The target was oxygen-independent coproporphyrinogen III oxidase from Gammaproteobacteria.

Target sequence: MLRGLRLSADDALRAELIQQLMCQGRADVAALAQRHAIDFATYFHDELQALAPLCADGLADYRDGTIQATARGRPLLRLIAMCFDRYLRQPAQPAPYSRAI

Starting nanobody, numbered sequentially rather than by an antibody scheme: DVQLVESGGGSVQAGGSLRLSCAASGRSISDYIMAWFRQAPGKEREFVVAINQRLGGTSYADSVKGRFTISVDNAKDTVYLQMNSLKPEDTAVYYCAAGGYSVGEVGDVDYWGLGTQVTVSS

Predicted structure:
């Protein structure tokens, strides 16, 4: 019974994070985690693994409760933010979701 | 509507423990993010801890991490706050809170309890 509510709550959480990254080049993920009552590193374990190569390449920093694009990473904000897009990281089996559109 | 009633407040010496309860009625607590806030005299109400059963997470303010633990009993629609190693700085009115989507700030909260006083003396 809670599965539909979880998807809606997950969408809101990810939208807030992606919007901060795309609009500001940074996200206060400590505050985000507090607002949504999650443990950020645990909830986004897989997404942080996807972010790690971008951090290693000097495109983003994840420290002190903040994810921020570096000067080198700012032209690539979409790439950084897409690490957290649930739609792109979910299997597309006979899914109700539209692909590529 | 959800009605929230806190209990378990009182006076304790520094280093002591208290357990607060928040009984909910009207709707199941599993439908909400449940949280505790506190307000010390002369200060704004501040976030303490929340549990999001829908996402399976908890979030603690840095000042209470490791000392406070939130838990739930869905069968009783009750949320608990176990407070250990209490400090005089923890003295405040503690409020149970519920929010549909977020509870990180006072403005995110949909329902408030009446509050219960916790006093920690030196």
């Amino acid at each position: 019974m809670l599965r539909g509510l979880r998807l809606s709550a997950d969408d809101a959480l990810r939208a807030e994070l992606i919007q901060q990254l795309m609009c500001q080049g940074r996200a206060d993920v400590a505050a985000l985690a507090q607002r949504h009552a999650i443990d950020f590193a645990t909830y986004f374990h897989d997404e942080l693994q996807a972010l790690a190569p971008l951090c290693a390449d000097g495109l983003a920093d994840y420290r002190d409760g903040t994810i921020q694009a570096t000067a080198r990473g700012r032209p690539l904000l979409r790439l950084i933010a897409m690490c957290f897009d649930r739609y792109l990281r979910q299997p597309a089996q006979p899914a109700p979701y539209s692909r590529a559109i | 509507d959800v009605q929230l009633v806190e209990s378990g407040g009182g006076s304790v010496q520094a280093g002591g423990s208290l357990r607060l309860s928040c009984a909910a009625s009207g709707r199941s607590i599993s439908d909400y993010i449940m949280a505790w806030f506190r307000q010390a005299p002369g200060k704004e109400r501040e976030f303490v801890v929340a549990i999001n059963q829908r996402l399976g997470g908890t979030s603690y303010a840095d000042s209470v991490k490791g000392r406070f633990t939130i838990s739930v009993d869905n069968a009783k629609d009750t949320v608990y706050l176990q407070m250990n190693s209490l400090k005089p700085e923890d003295t405040a009115v503690y409020y149970c809170a519920a929010g549909g989507y977020s509870v990180g700030e006072v403005g995110d909260v949909d329902y408030w309890g009446l509050g219960t006083q916790v006093t920690v003396s030196s």

Every structure and binding effect described here was computed, not measured.

## Trial 1: G104Y

The first swap was G to Y at position 104, in the nanobody's CDR3 loop, where the glycine backbone made a hydrogen bond to the target's Q34. The variant ranked worse than the starting design, and the calculation could not place it reliably on the target. Glycine lets a loop bend tightly and approach closely, so a bulky ring probably either lacked room or changed the loop's shape.

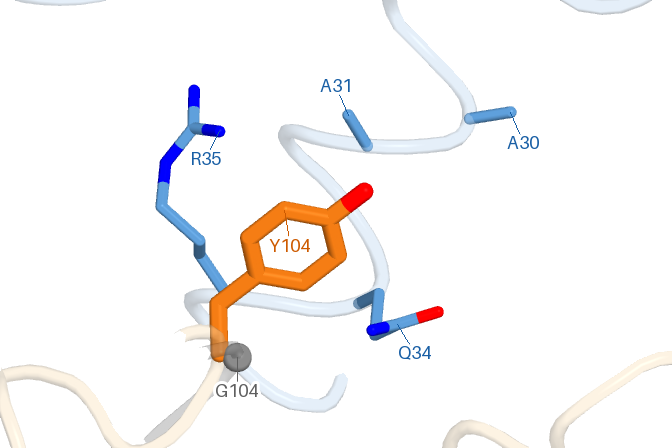
G104Y overlaid on the earlier design's pose near target A30, A31, Q34 and R35, with the old residue in gray, the new side chain in orange and target residues in blue. Throughout, dashed lines are the polar contacts of just the one model drawn; the discussion ignores those that don't recur across predictions.

## Trial 2: R54K

In CDR2, R54 rested against the target's L5. Swapping R to K at position 54 left the ranking essentially unchanged. The lysine leaned on target A9 instead, while the binder's Y101 gained hydrogen bonds to target L7 and H36. Both side chains are long and positively charged, which may be why they were interchangeable, though the added bonds brought no evident benefit.

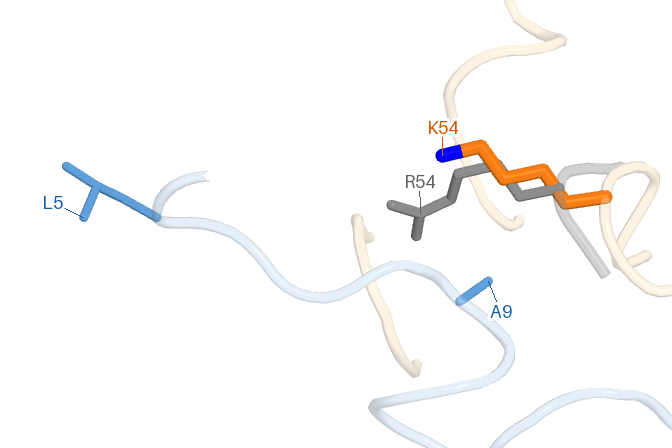
R54K beside target L5 and A9.

## Trial 3: S30G

S30, in CDR1, had no lasting contact with the target. The predicted effect of S to G at position 30 was neutral. Glycine made no lasting contact either, suggesting that the serine hydroxyl had contributed little.

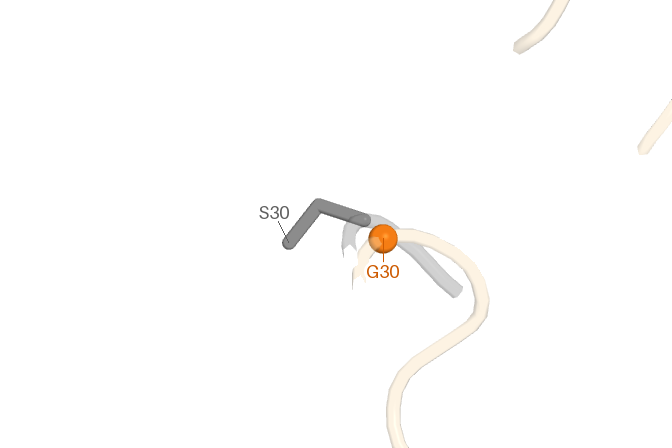
S30G, with no target residue near enough to show.

## Trial 4: S59D

This trial swapped S to D at position 59, a CDR2 site that sat against target A37. The calculation strongly disfavored it and found no dependable binding arrangement. One likely reason is that aspartate brought a negative charge close to target backbone carbonyls, to which it cannot normally donate hydrogen bonds.

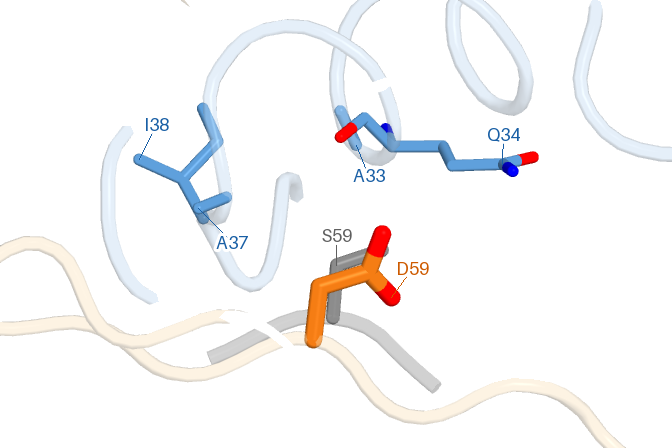
S59D with target A33, Q34, A37 and I38.

## Trial 5: E105Q

Swapping E to Q at position 105 removed the charge from a CDR3 residue with no consistent target partner. The variant ranked level with the starting design. Glutamine just grazed target R35, and the binder's I33 lost its contact with target H36. The negative charge did not appear important in this design.

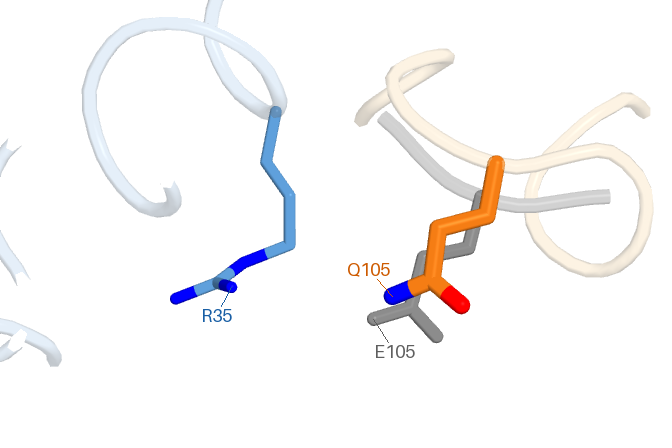
E105Q next to target R35.

## Trial 6: R54A

The swap of R to A at position 54 cut the side chain that lay against target L5 down to a methyl group. It made no appreciable difference in silico. Alanine only brushed target A9, so the arginine's packing had probably offered little net benefit. A residue can touch the target without doing much to hold it.

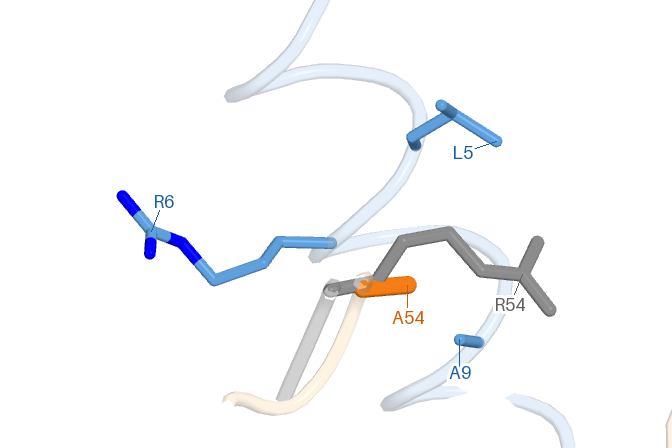
R54A with target L5, R6 and A9.

## Trial 7: L55I

The binder's L55, in CDR2, nestled among target A9, D10, I38 and Y43. With L to I at position 55, the design underperformed in silico by a wide margin, and no reliable complex emerged. Isoleucine is as large as leucine and similarly hydrophobic, but it branches closer to the backbone. This patch therefore seemed to select for shape as well as greasiness.

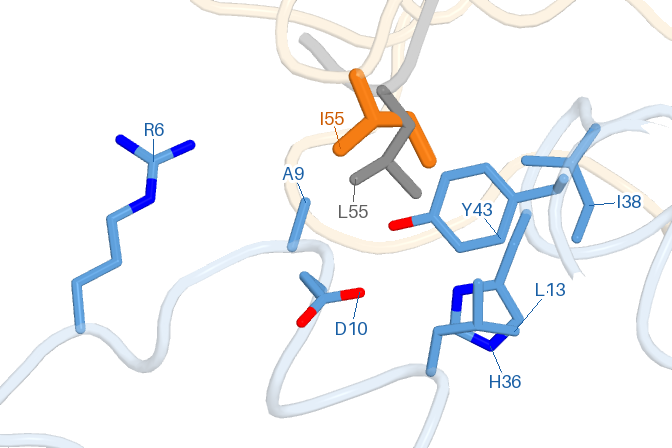
L55I among target R6, A9, D10, L13, H36, I38 and Y43.

## Trial 8: I33R

Next came I to R at position 33, where the CDR1 isoleucine lay against target H36. The predicted effect was strongly negative. The variant had no trustworthy pose to inspect, but a long, charged side chain may have been hard to fit or keep hydrated in a space occupied by a compact hydrophobic one.

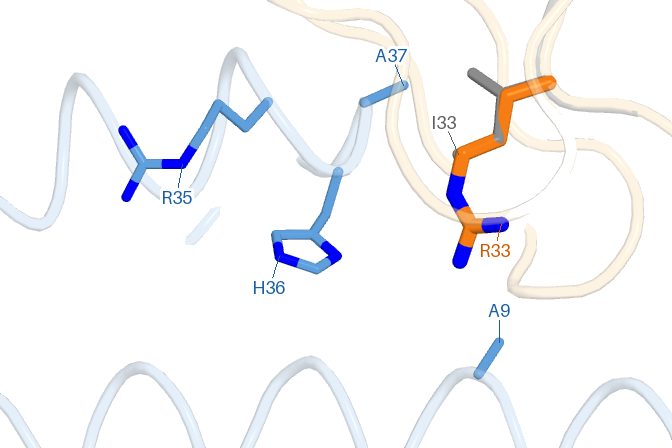
I33R overlaid on the earlier design's pose, with target A9, R35, H36 and A37.

## Trial 9: L55V

Swapping L to V at position 55 shortened the side chain that met target A9, D10, I38 and Y43. The variant ranked far worse than the starting design, and its placement was uncertain. Valine shares isoleucine's early branch and has less reach, so it probably could not fill the space as leucine did.

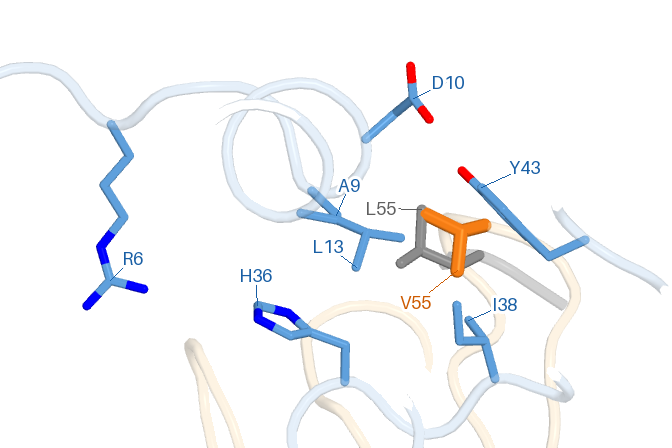
L55V surrounded by target R6, A9, D10, L13, H36, I38 and Y43.

## Trial 10: D31Y

D31, in CDR1, made only glancing contact with target L2. The calculation was indifferent to D to Y at position 31. The tyrosine did settle against target L5, but packing so near the end of the target chain, which may be mobile, was apparently worth little.

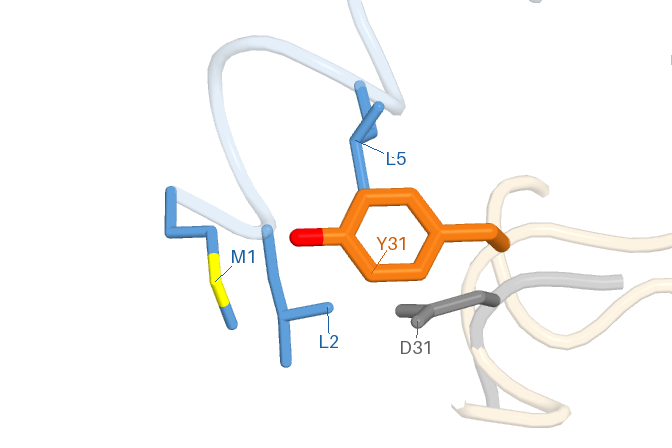
D31Y near target M1, L2 and L5.

## Trial 11: D31F

The same aspartate, at the fringe of target L2, was replaced in a swap of D to F at position 31. This variant ranked about the same as the starting design. Phenylalanine also reached target L5, suggesting that a ring here added little with or without a hydroxyl.

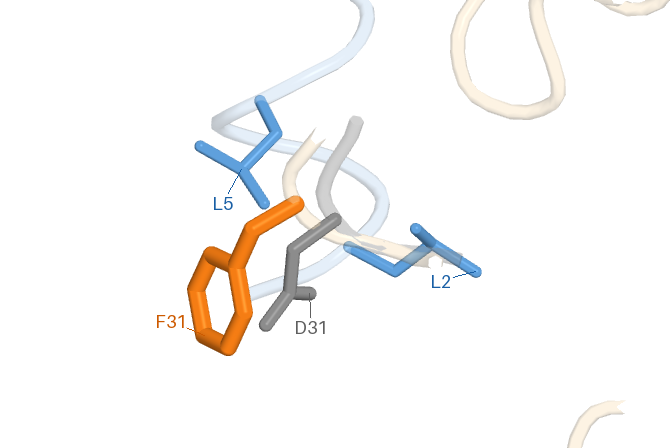
D31F near target L2 and L5.

## Trial 12: L55D

The swap of L to D at position 55 put a carboxylate where leucine had contacted target A9, D10, I38 and Y43. It was heavily disfavored by the calculation, which produced no convincing complex. Aspartate likely gave up hydrophobic packing while placing a negative charge near the target's own D10. The starting nanobody remained the best design so far.

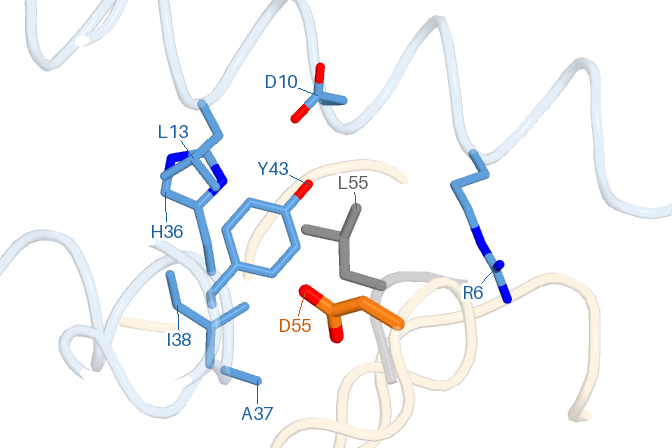
L55D overlaid on the earlier design's pose, with target R6, D10, L13, H36, A37, I38 and Y43.

## Trial 13: S102T

In CDR3, S102 sat against target R35, and S to T at position 102 gave it an extra methyl group. The variant outperformed the starting design in silico and became the best design so far, so T102 was carried forward.

Threonine touched both R35 and H36 at the end of a target helix. Other binder residues also engaged R35: E105 packed against it, and D108 formed a salt bridge. The methyl may have filled a small gap, while threonine's more restricted backbone may have steadied the loop around that arginine.

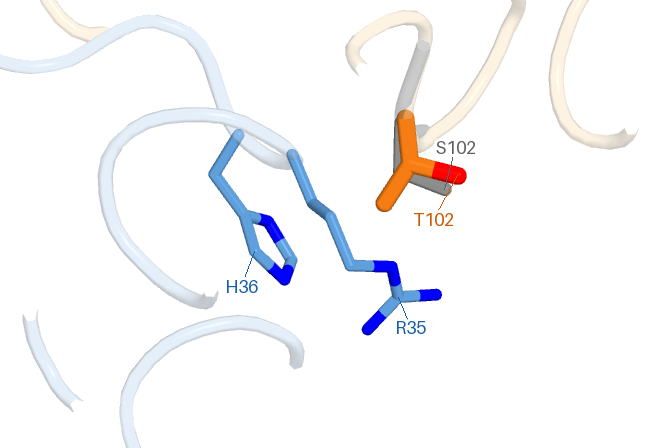
S102T with target R35 and H36.

## Trial 14: N52Y

N52, in CDR2, hydrogen-bonded to the backbone of target H36 and rested on A37. Swapping N to Y at position 52 ranked far worse than the best design so far and left the binding mode unresolved. Tyrosine probably could not reproduce the short amide's hydrogen bond, and its ring may have crowded the target backbone.

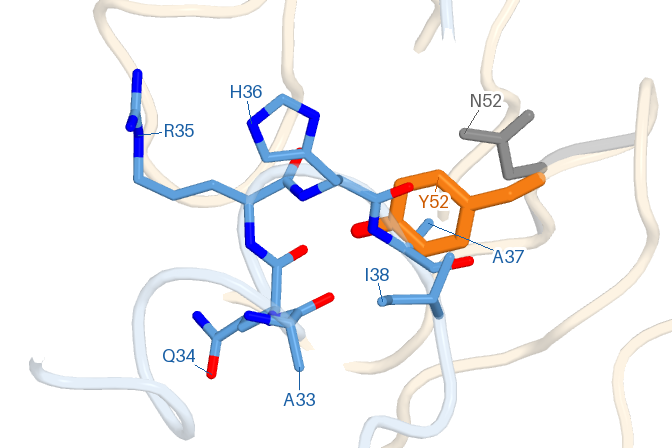
N52Y overlaid on the earlier design's pose, with target residues A33 through I38.

## Trial 15: R54E

The swap of R to E at position 54 reversed the charge of the residue that had leaned on target L5. The predicted effect was positive, and E54 joined T102 in the best design so far.

Glutamate packed against target A9 and hydrogen-bonded to its backbone, while the binder's Y101 gained contact with target R6. A9 lies at the start of a helix, where exposed backbone NH groups often welcome a carboxylate, and the nearby R6 is positively charged. That setting could explain why glutamate helped where lysine and alanine had made no difference.

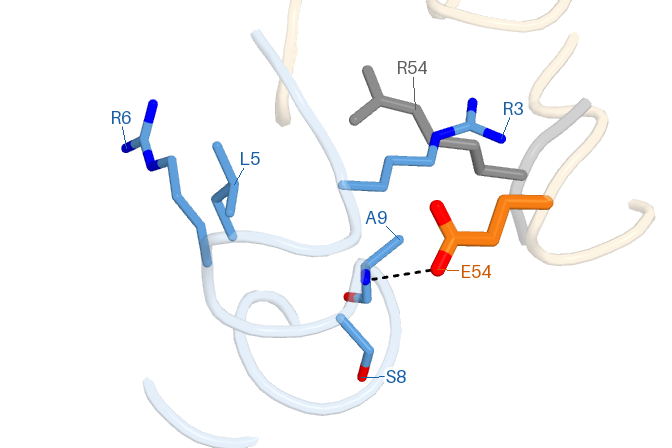
R54E with target R3, L5, R6, S8 and A9.

## Trial 16: S30E

This trial swapped S to E at position 30, where the CDR1 serine had no regular contact with the target. The variant tied, roughly, with the best design so far and was not kept. Glutamate found no partner here, which suggests that its benefit at position 54 came from local chemistry rather than from a more negative binder overall.

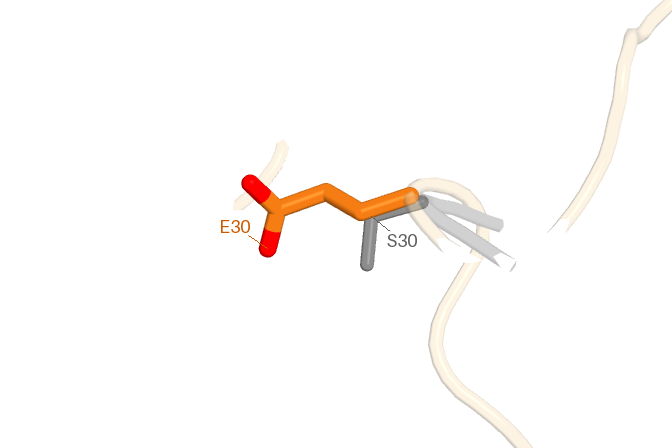
S30E, with no target residue within drawing range.

## Trial 17: T58N

T58, in CDR2, paired with target A37 through a hydrogen bond between their backbones. The swap of T to N at position 58 was neither favored nor disfavored, and threonine stayed. Asparagine preserved the pairing and added a backbone bond to target D39. Because these bonds used main-chain atoms, the choice between the two side chains probably mattered little.

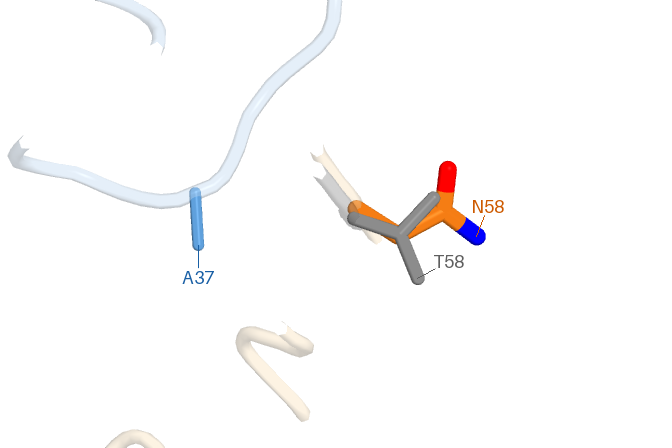
T58N beside target A37.

## Trial 18: G104T

In the best design so far, the backbone of G104 hydrogen-bonded to target Q34 and R35. With G to T at position 104, the design underperformed in silico.

Threonine packed against those residues in place of the hydrogen bonds, and contacts shifted elsewhere. The binder's L55 reached target L13 and its S59 engaged target Q34, but its F47 lost target Q34 and its E105 lost target R35. As with tyrosine, adding a side chain seems to have disturbed the close backbone fit that glycine allowed.

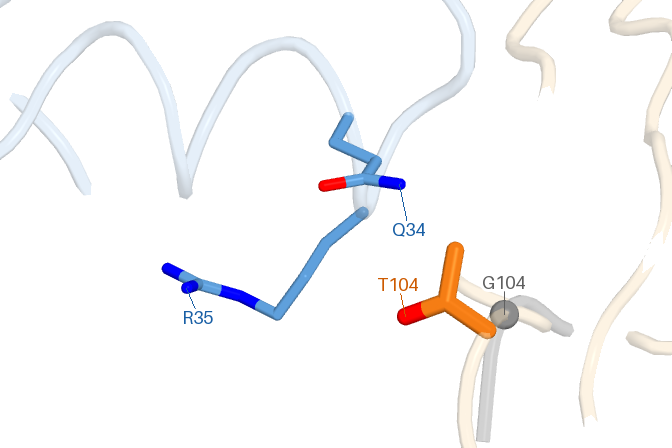
G104T with target Q34 and R35, the old binder overlaid on the new pose.

## Trial 19: S59N

The swap of S to N at position 59 put an amide on the CDR2 residue that touched target A37. It was favored by the calculation over the best design so far, and N59 was kept.

Asparagine hydrogen-bonded to the backbones of target A33 and I38 and packed against A33, Q34 and A37. Aspartate, which has nearly the same shape, had ranked far worse here, albeit in the starting design. The likely difference is that asparagine is neutral and can donate hydrogen bonds as well as accept them.

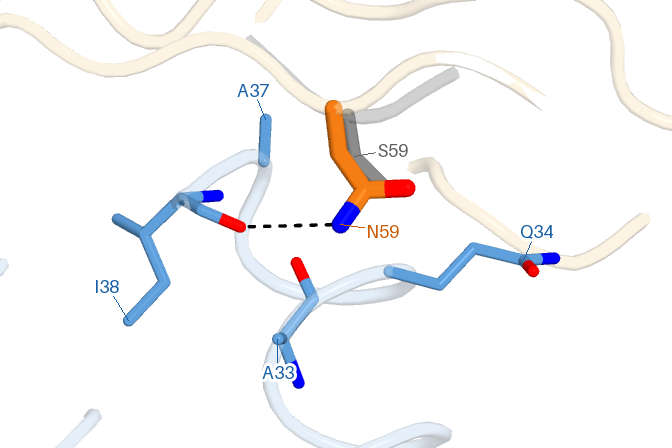
S59N with target A33, Q34, A37 and I38.

## The final design

The best design overall combined S102T, R54E and S59N. It ranked far better than the start, with a confidently predicted interface.

Final sequence: DVQLVESGGGSVQAGGSLRLSCAASGRSISDYIMAWFRQAPGKEREFVVAINQELGGTNYADSVKGRFTISVDNAKDTVYLQMNSLKPEDTAVYYCAAGGYTVGEVGDVDYWGLGTQVTVSS

In this model, the binder's E54 also formed a salt bridge with target R6, and its Y101 lay across target R6, L7, A9 and A12.

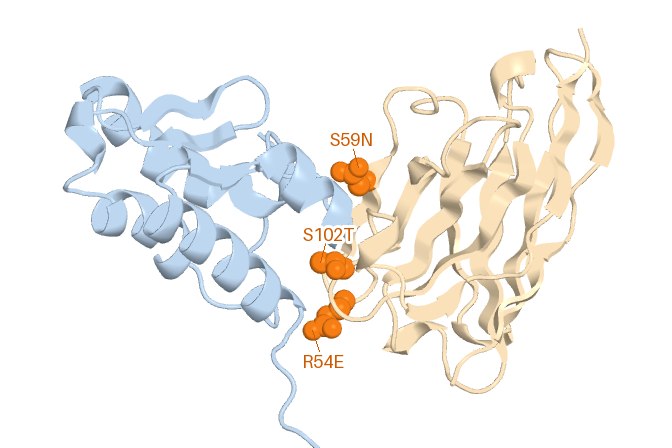
The final complex, with the target in pale blue, the binder in pale orange and the side chains of E54, N59 and T102 as orange spheres.

## What this target wants

The predictions favor a binder that grips the target backbone from A33 to D39, where a helix gives way to a loop. In CDR2, that means compact, neutral amides at positions 52 and 59 and backbone pairing at 58. In CDR3, it means threonine at 102 against target R35 and H36, backbone bonding from V103, and glycine at 104. Around the target's A9, the predictions favor leucine at binder position 55 for its shape, and glutamate at 54 to meet the helix backbone and target R6.

They argue against early-branching or acidic residues at binder position 55, arginine at 33, tyrosine at 52, aspartate at 59 and added bulk at 104. The swaps tried at 30, 31, 58 and 105 changed little. The predicted gains came from modestly sized polar side chains, placed where the binder already touched the target and matched to the groups beside them.